Interviewer: An arginine on a loop stands out at this site on the target, the CRISPR-associated protein Csy4 from Chromatiaceae.

The target sequence, possibly a single domain, is: MRPKAFFDVAPEERREKLMRVASRALREMHGIFRETPGQYALALPDHPRVGRGRLRIFAEKSGDLERLAYRLRELPVRFSDIANVPQDYSGPYRRYSRYRIQSRKQERDYKGTLRLRRMREAEAEQMPWFNMRSGSTGQEFRLYVSVADDAEGSLADSCEPDSYGLSVATRPFALPLLD

The starting 65-residue minibinder is: MDEFTAIQLALFFQRARYIEEHDPGNEEGFDKVYDYFERLFEENGYDFDDYLYGADLEELEEYLR

This is the structural model for those sequences.
Amino acid sequence: MRPKAFFDVAPEERREKLMRVASRALREMHGIFRETPGQYALALPDHPRVGRGRLRIFAEKSGDLERLAYRLRELPVRFSDIANVPQDYSGPYRRYSRYRIQSRKQERDYKGTLRLRRMREAEAEQMPWFNMRSGSTGQEFRLYVSVADDAEGSLADSCEPDSYGLSVATRPFALPLLD
Amino acid sequence: MDEFTAIQLALFFQRARYIEEHDPGNEEGFDKVYDYFERLFEENGYDFDDYLYGADLEELEEYLR
Repeated sequence: MRPKAFFDVAPEERREKLMRVASRALREMHGIFRETPGQYALALPDHPRVGRGRLRIFAEKSGDLERLAYRLRELPVRFSDIANVPQDYSGPYRRYSRYRIQSRKQERDYKGTLRLRRMREAEAEQMPWFNMRSGSTGQEFRLYVSVADDAEGSLADSCEPDSYGLSVATRPFALPLLD
Repeated sequence: MDEFTAIQLALFFQRARYIEEHDPGNEEGFDKVYDYFERLFEENGYDFDDYLYGADLEELEEYLR
């Protein structure tokens, strides 16, 4: 997908924890993104400001964003107007990568240091994270996002996001930062 | 890939110590293997995170002995 259109999804509630609403929205988006892999990319335009819960969604066509908004219409979120990325955009790019931390089950028979080091790093860098839930068991887990500023990117490149809309190690990509 | 095979692969990944035992500093290698399994599950209509945190892994563990 080329990131040609975008809109913002933001929690409506001002007194509730905004990240709880944002996490619920991302949980619903994950289910939708799995149906059409690689069609939607996620950015966090407010980063490094924490706790705002605003999610920016890129797609190749505005119609894809309209369909997404319709499917999310029952959530307590607001949608911005759909905007186009300027074709002559020459500003900075950001990479939003899933920052993977091993589960306890991955450590059952071996006490590796990677999980503990990554947990410490995520805390020290105040990495944004979302509370997700397993669809099969309801078990909660954290989806951490690593944000890399000044990443190499181009509007000519096709992005291959995962089912959270994130960049992954085998298919890295960056998105226009815009404002 | 059927669901029984998906559960076996998830159990293998959960118990795989090769990244931590053989190259504990190789964070990129870990991320790439993780991404490979996530993509494999997605291509077959499964959500890898459901199998990482799913109860089916405990039931299958009993069958595999």

Designer: That arginine is target R100. Every structure and binding outcome here is computed, not measured.

Interviewer: Is complex formation favoured or disfavoured by the binder substitutions R39E and Y53S?

Designer: Disfavoured, in the prediction. They reverse a charge in helix 2 and remove a ring from helix 3. Neither the start nor this variant docks reliably, so contacts cannot say why. The start remains the current lead.

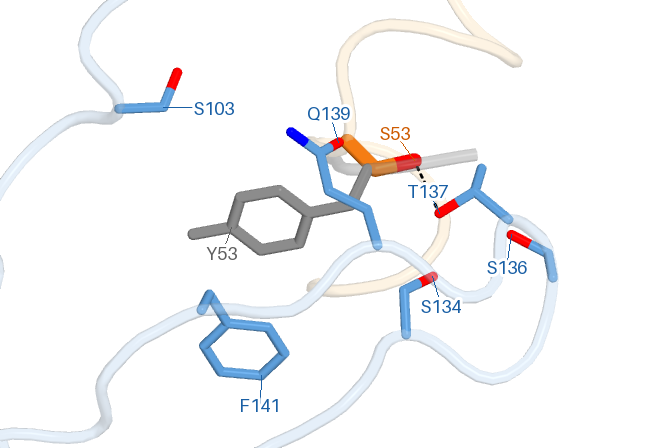
Y53S near target S103 and F141, with the old side chain grey, the new one orange and target residues blue. Here and below, any dashes link polar atoms that lie close in one sampled model; some don't hold up in repeat predictions, and the text doesn't count them.

Interviewer: Do R17A and R39H make a tighter or a looser binder?

Designer: Neither; predicted affinity roughly matches the current lead, which stays. Replacing these arginines in helices 1 and 2 leaves the placement uncertain.

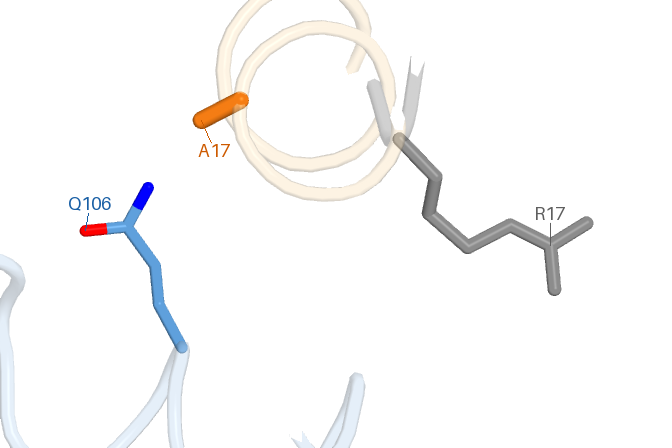
R17A near target Q106, with the old binder overlaid on the new pose.

Interviewer: Do E42R and D49W compromise recognition?

Designer: Yes, predicted recognition suffers. Helices 2 and 3 each lose an acid, which may suit an arginine-rich site poorly, though no dependable pose supports that inference.

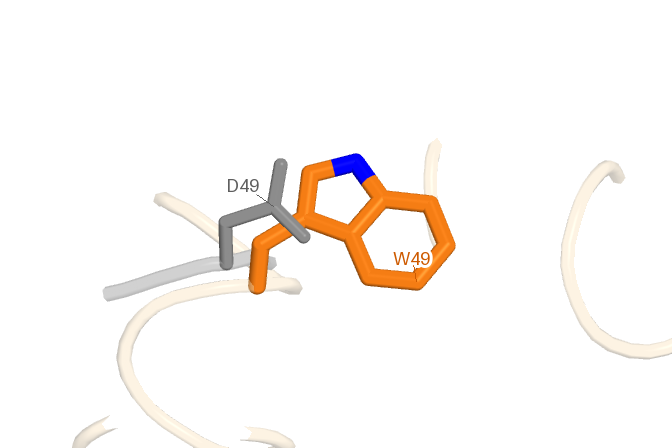
D49W, with the old binder overlaid on the new pose and no target residue close enough to draw.

Interviewer: Is binding enhanced by D35Y and D50Y?

Designer: No, modelled binding is diminished. Bulky tyrosines replace small acids in helices 2 and 3, and the contacts remain unresolved.

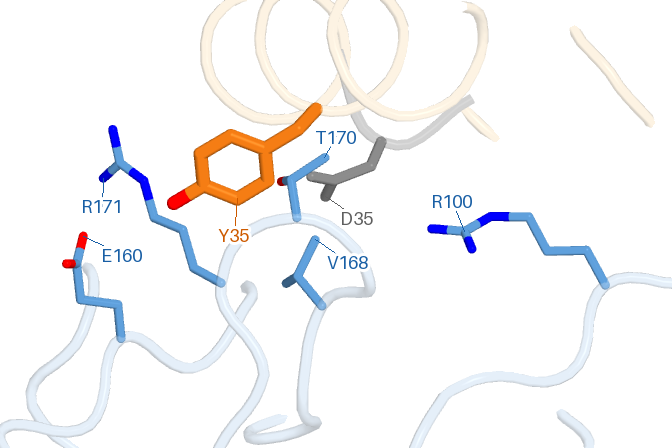
D35Y near target R100, V168 and T170.

Interviewer: Do R17Y and E20D favour or disfavour the complex?

Designer: Neither; predicted formation is about the same. A pose does emerge, with binder Y17 in helix 1 resting against target Q102 and L114, while binder D20 finds no lasting partner. Neither substitution is kept.

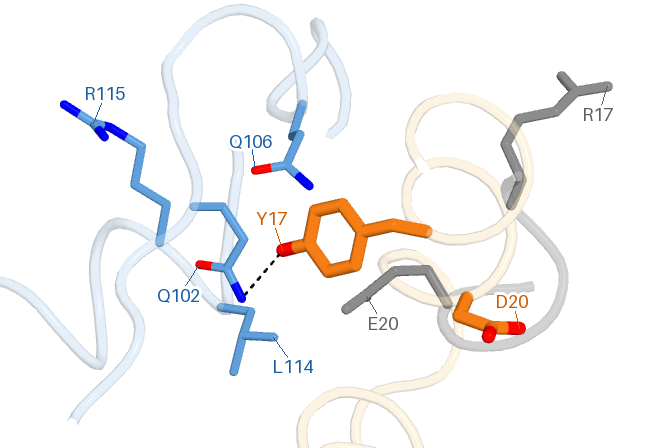
R17Y and E20D near target Q102 and L114, with the old binder overlaid on the new pose.

Interviewer: Is binding tighter or looser with D35T and A55H?

Designer: Neither; expected affinity stays level. These changes, in helix 2 and a loop, give no trustworthy pose and are dropped.

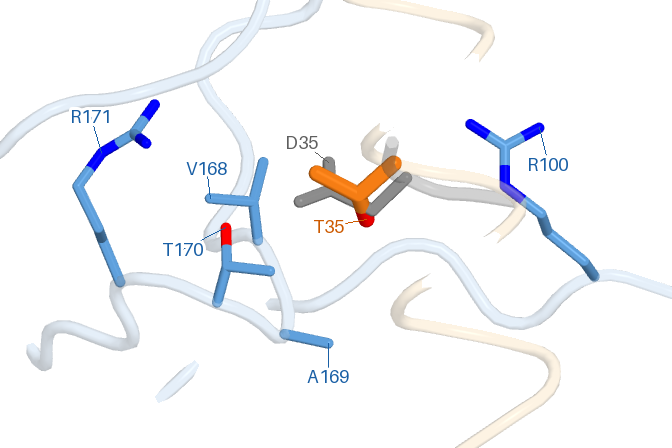
D35T near target R100, A169 and T170.

Interviewer: Is recognition compromised by R17L and D35Y?

Designer: Yes, according to the prediction, with no settled contacts to explain it. Both variants carrying D35Y fare worse, but neither isolates it.

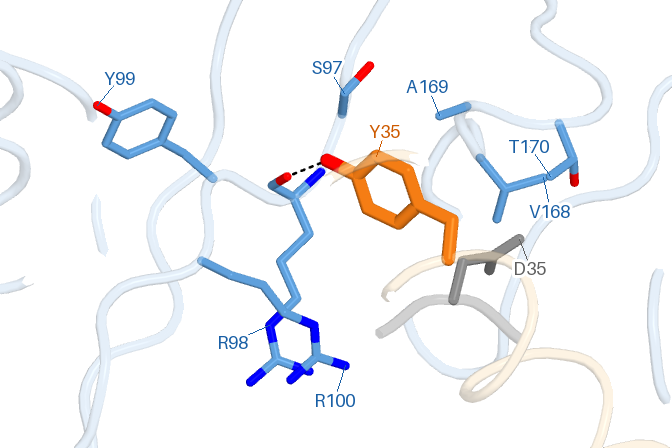
D35Y near target R98, R100 and V168.

Interviewer: Do R17E and Y53W enhance binding?

Designer: Yes, predicted binding is enhanced, and this becomes the current lead. Where the start has no clear placement, binder E17 now lies against target Q102 and hydrogen-bonds to target S103. Binder W53 meets target S103 and F141, with a backbone hydrogen bond to target K105. Alanine, tyrosine and leucine at binder position 17 bring no gain in their pairings, so the acid may suit this basic surface, but the broader tryptophan ring could equally be responsible.

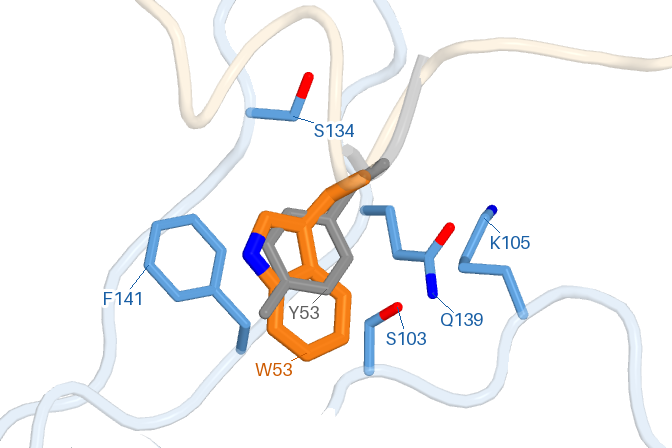
Y53W near target S103, K105 and F141.

Interviewer: Is complex formation favoured or disfavoured by F30Y and F48Q?

Designer: Disfavoured, as modelled. Binder F30 in helix 2 only grazes target Q102, and binder F48 in helix 3 has no regular partner, yet with these more polar replacements the pose becomes uncertain. The old contacts don't explain that.

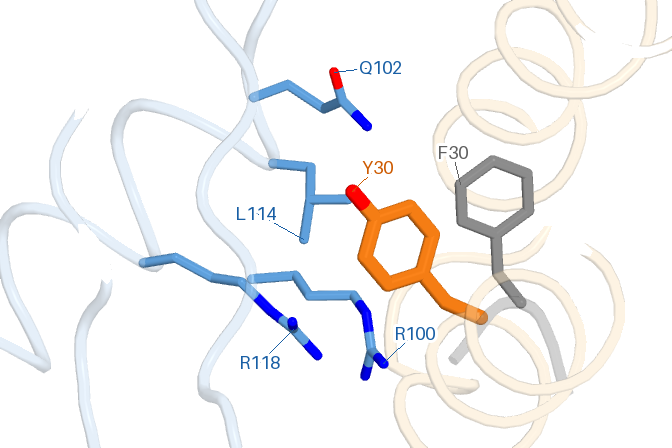
F30Y near target Q102, L114 and R118.

Interviewer: Against the current lead, is the Y18F and E20L variant tighter or looser?

Designer: Tighter, by prediction, and both helix 1 substitutions carry forward. Without its hydroxyl, binder ring 18 keeps target E107 and also reaches target Y110, a plausible aromatic partner. Binder position 20 has no consistent contact either way. Elsewhere, binder F30 gains target L114 and salt bridges rearrange, so the cause is unclear.

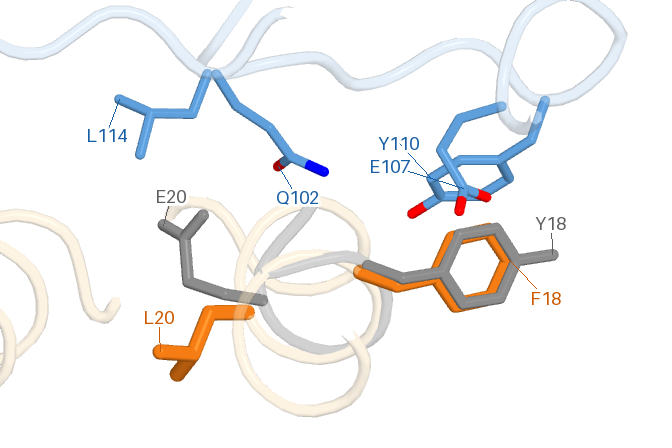
Y18F and E20L near target E107, Y110 and L114.

Interviewer: Do F48Q and Y63R compromise recognition?

Designer: No, predicted recognition improves greatly, making this the current lead. Binder F48 only brushes target R100, whereas Q48 hydrogen-bonds to target R98 and S163, polar partners suited to an amide. Binder position 63 in helix 4 has no stable contact before or after. The pose also shifts: binder E17 pairs with target R104, and binder E21 bonds backbone to backbone with target L114. F48Q appears in a losing round too, so its value may depend on the surrounding changes.

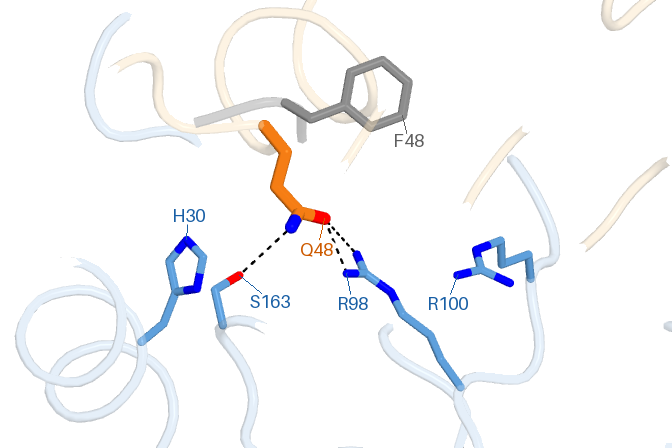
F48Q near target R98, R100 and S163.

Interviewer: Is binding enhanced by R39K and Q48N?

Designer: No, computed binding is sharply diminished. Lysine loses binder R39's salt bridge to target E160 and its packing against target R171, while staying near that arginine's positive charge. Binder N48 loses the glutamine's hydrogen bonds and merely skims target S163. Both substitutions look conservative, which suggests that reach and shape matter here.

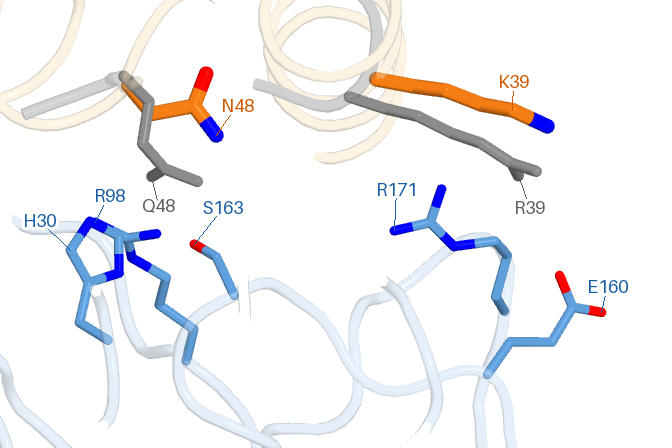
R39K and Q48N near target R98, E160, S163 and R171.

Interviewer: Do Q14D and D35N favour or disfavour the complex?

Designer: They strongly disfavour it in the prediction. In the current lead, Q14 in helix 1 touches target R104 and hydrogen-bonds to target Q106. Binder D35 forms a salt bridge with target R100 and hydrogen-bonds to the backbone of target A169 and T170. The variant has no reliable pose. Asparagine cannot make that bridge, a plausible cost, though Q14D may share the blame. The neutral round with D35T involves a design with no defined interface to lose.

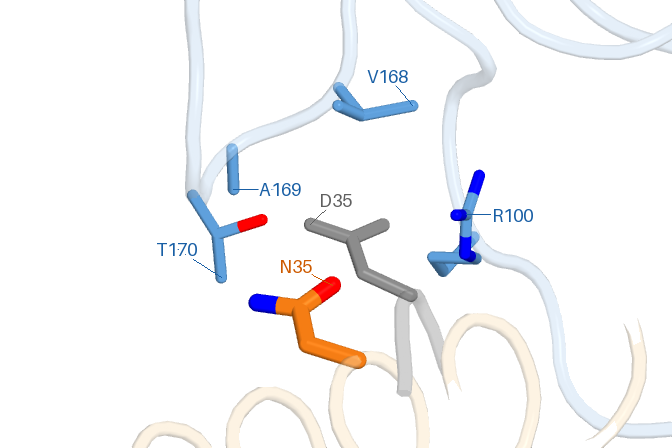
D35N near target R100, A169 and T170.

Interviewer: Do D31P and L52F give a tighter or a looser binder?

Designer: Far looser, as predicted. Binder D31 bridges target R100 and R118, while proline only grazes target A169 and may distort helix 2. Binder L52 in helix 3 has backbone hydrogen bonds to target Q102 and R104; phenylalanine loses them and scarcely reaches target Q106. Either loss could matter.

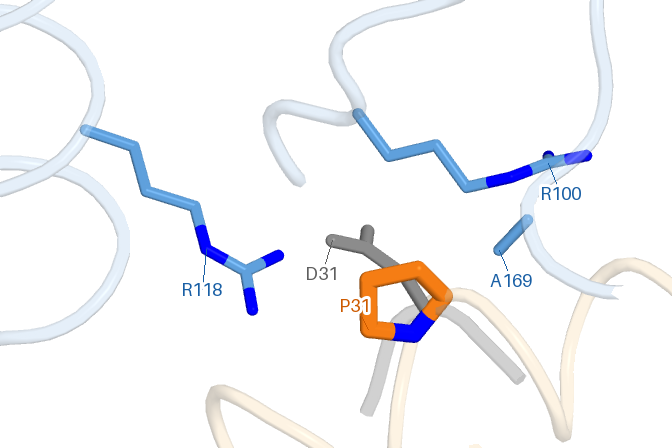
D31P near target R100, R118 and A169.

Interviewer: Is recognition compromised by G25D and L57Y?

Designer: No, modelled recognition improves, and both are kept. Binder loop position 25 has no persistent contact either way, and position 57 in helix 4 trades packing against target Q106 for a glancing touch on target R104. Those contacts don't explain the gain. It may be indirect, since binder P24 now meets target L114 and binder E42 hydrogen-bonds to target S163, although other packing is lost.

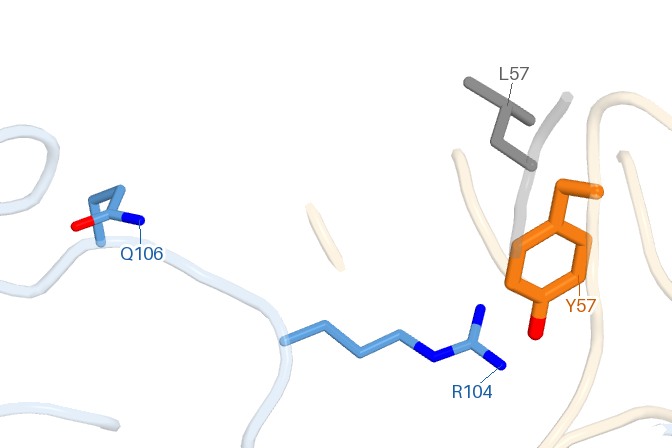
L57Y near target R104 and Q106.

Interviewer: Do E42D and D47E enhance binding?

Designer: No, expected binding falls steeply. Shortened to aspartate, binder position 42 keeps its hydrogen bond to target S163 but loses its salt bridge and packing with target R34. The longer acid at binder loop position 47 still holds target H30 and R34, yet neighbouring binder D49 loses target H30. Charge is unchanged, so side-chain length probably matters.

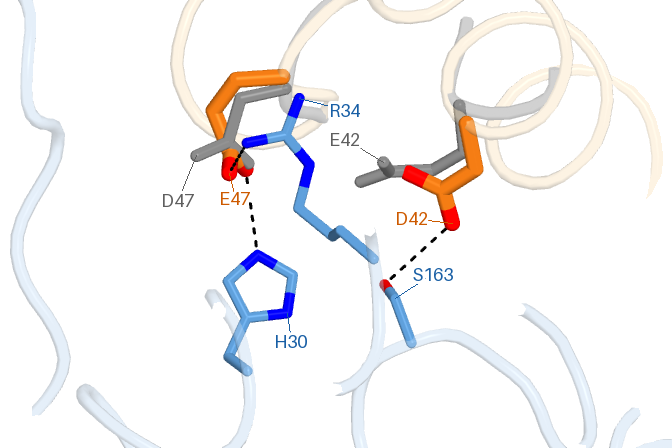
D47E and E42D near target H30, R34 and S163.

Interviewer: Is complex formation favoured or disfavoured by D47Q and Y57E?

Designer: Heavily disfavoured, in the prediction. Binder D47 hydrogen-bonds to target H30 and pairs with target R34, while binder Y57 hardly meets target R104. With both replaced, the binder cannot be placed with confidence. Losing the charge facing target R34 seems the likelier cause, but this round doesn't separate them.

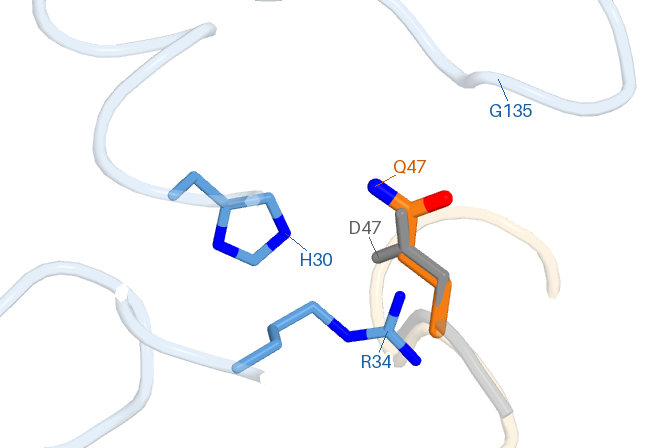
D47Q near target H30, R34 and G135.

Interviewer: Which design comes out best overall?

Designer: The one carrying R17E, Y18F, E20L, G25D, F48Q, Y53W, L57Y and Y63R. It is predicted to bind far better than the start, with a confidently modelled interface.

Its sequence is: MDEFTAIQLALFFQRAEFILEHDPDNEEGFDKVYDYFERLFEENGYDQDDYLWGADYEELEERLR

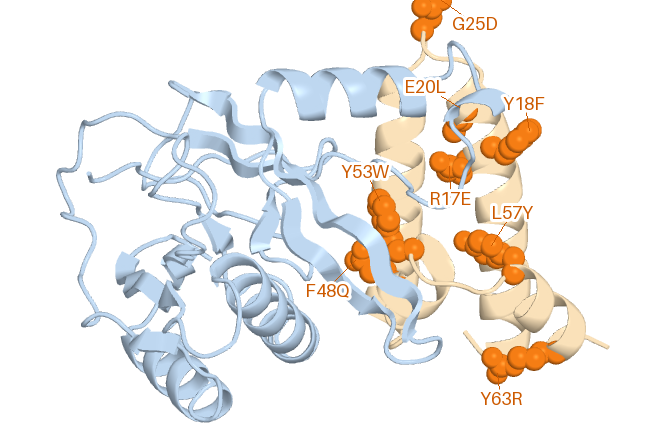
The whole final complex, with the target pale blue, the binder pale orange and side chains that differ from the start as orange spheres.

Interviewer: What does this target want from a binder?

Designer: The predictions favour an acidic helix 2 facing the target's arginines. Binder D31, D35 and E38 converge on target R100, binder E27 pairs with target R117 and R118, and binder E42, joined by loop residue D47, holds target R34.

In helix 3, they favour a glutamine at binder position 48 reaching target R98 and S163, and hydrogen-bonding aspartates at 49 and 50 facing target H30 and S136, respectively. Aromatic rings supply packing, with binder W53 against target R100 and F141, and binder F30 against target L114 and R118.

Because substitutions come in pairs, each preference is an inference. Still, the predictions argue against neutralising binder D35 or D47, putting proline at 31, shortening E42 or Q48, or exchanging R39 for lysine. They favour side chains with both the matching chemistry and the length to reach their partners.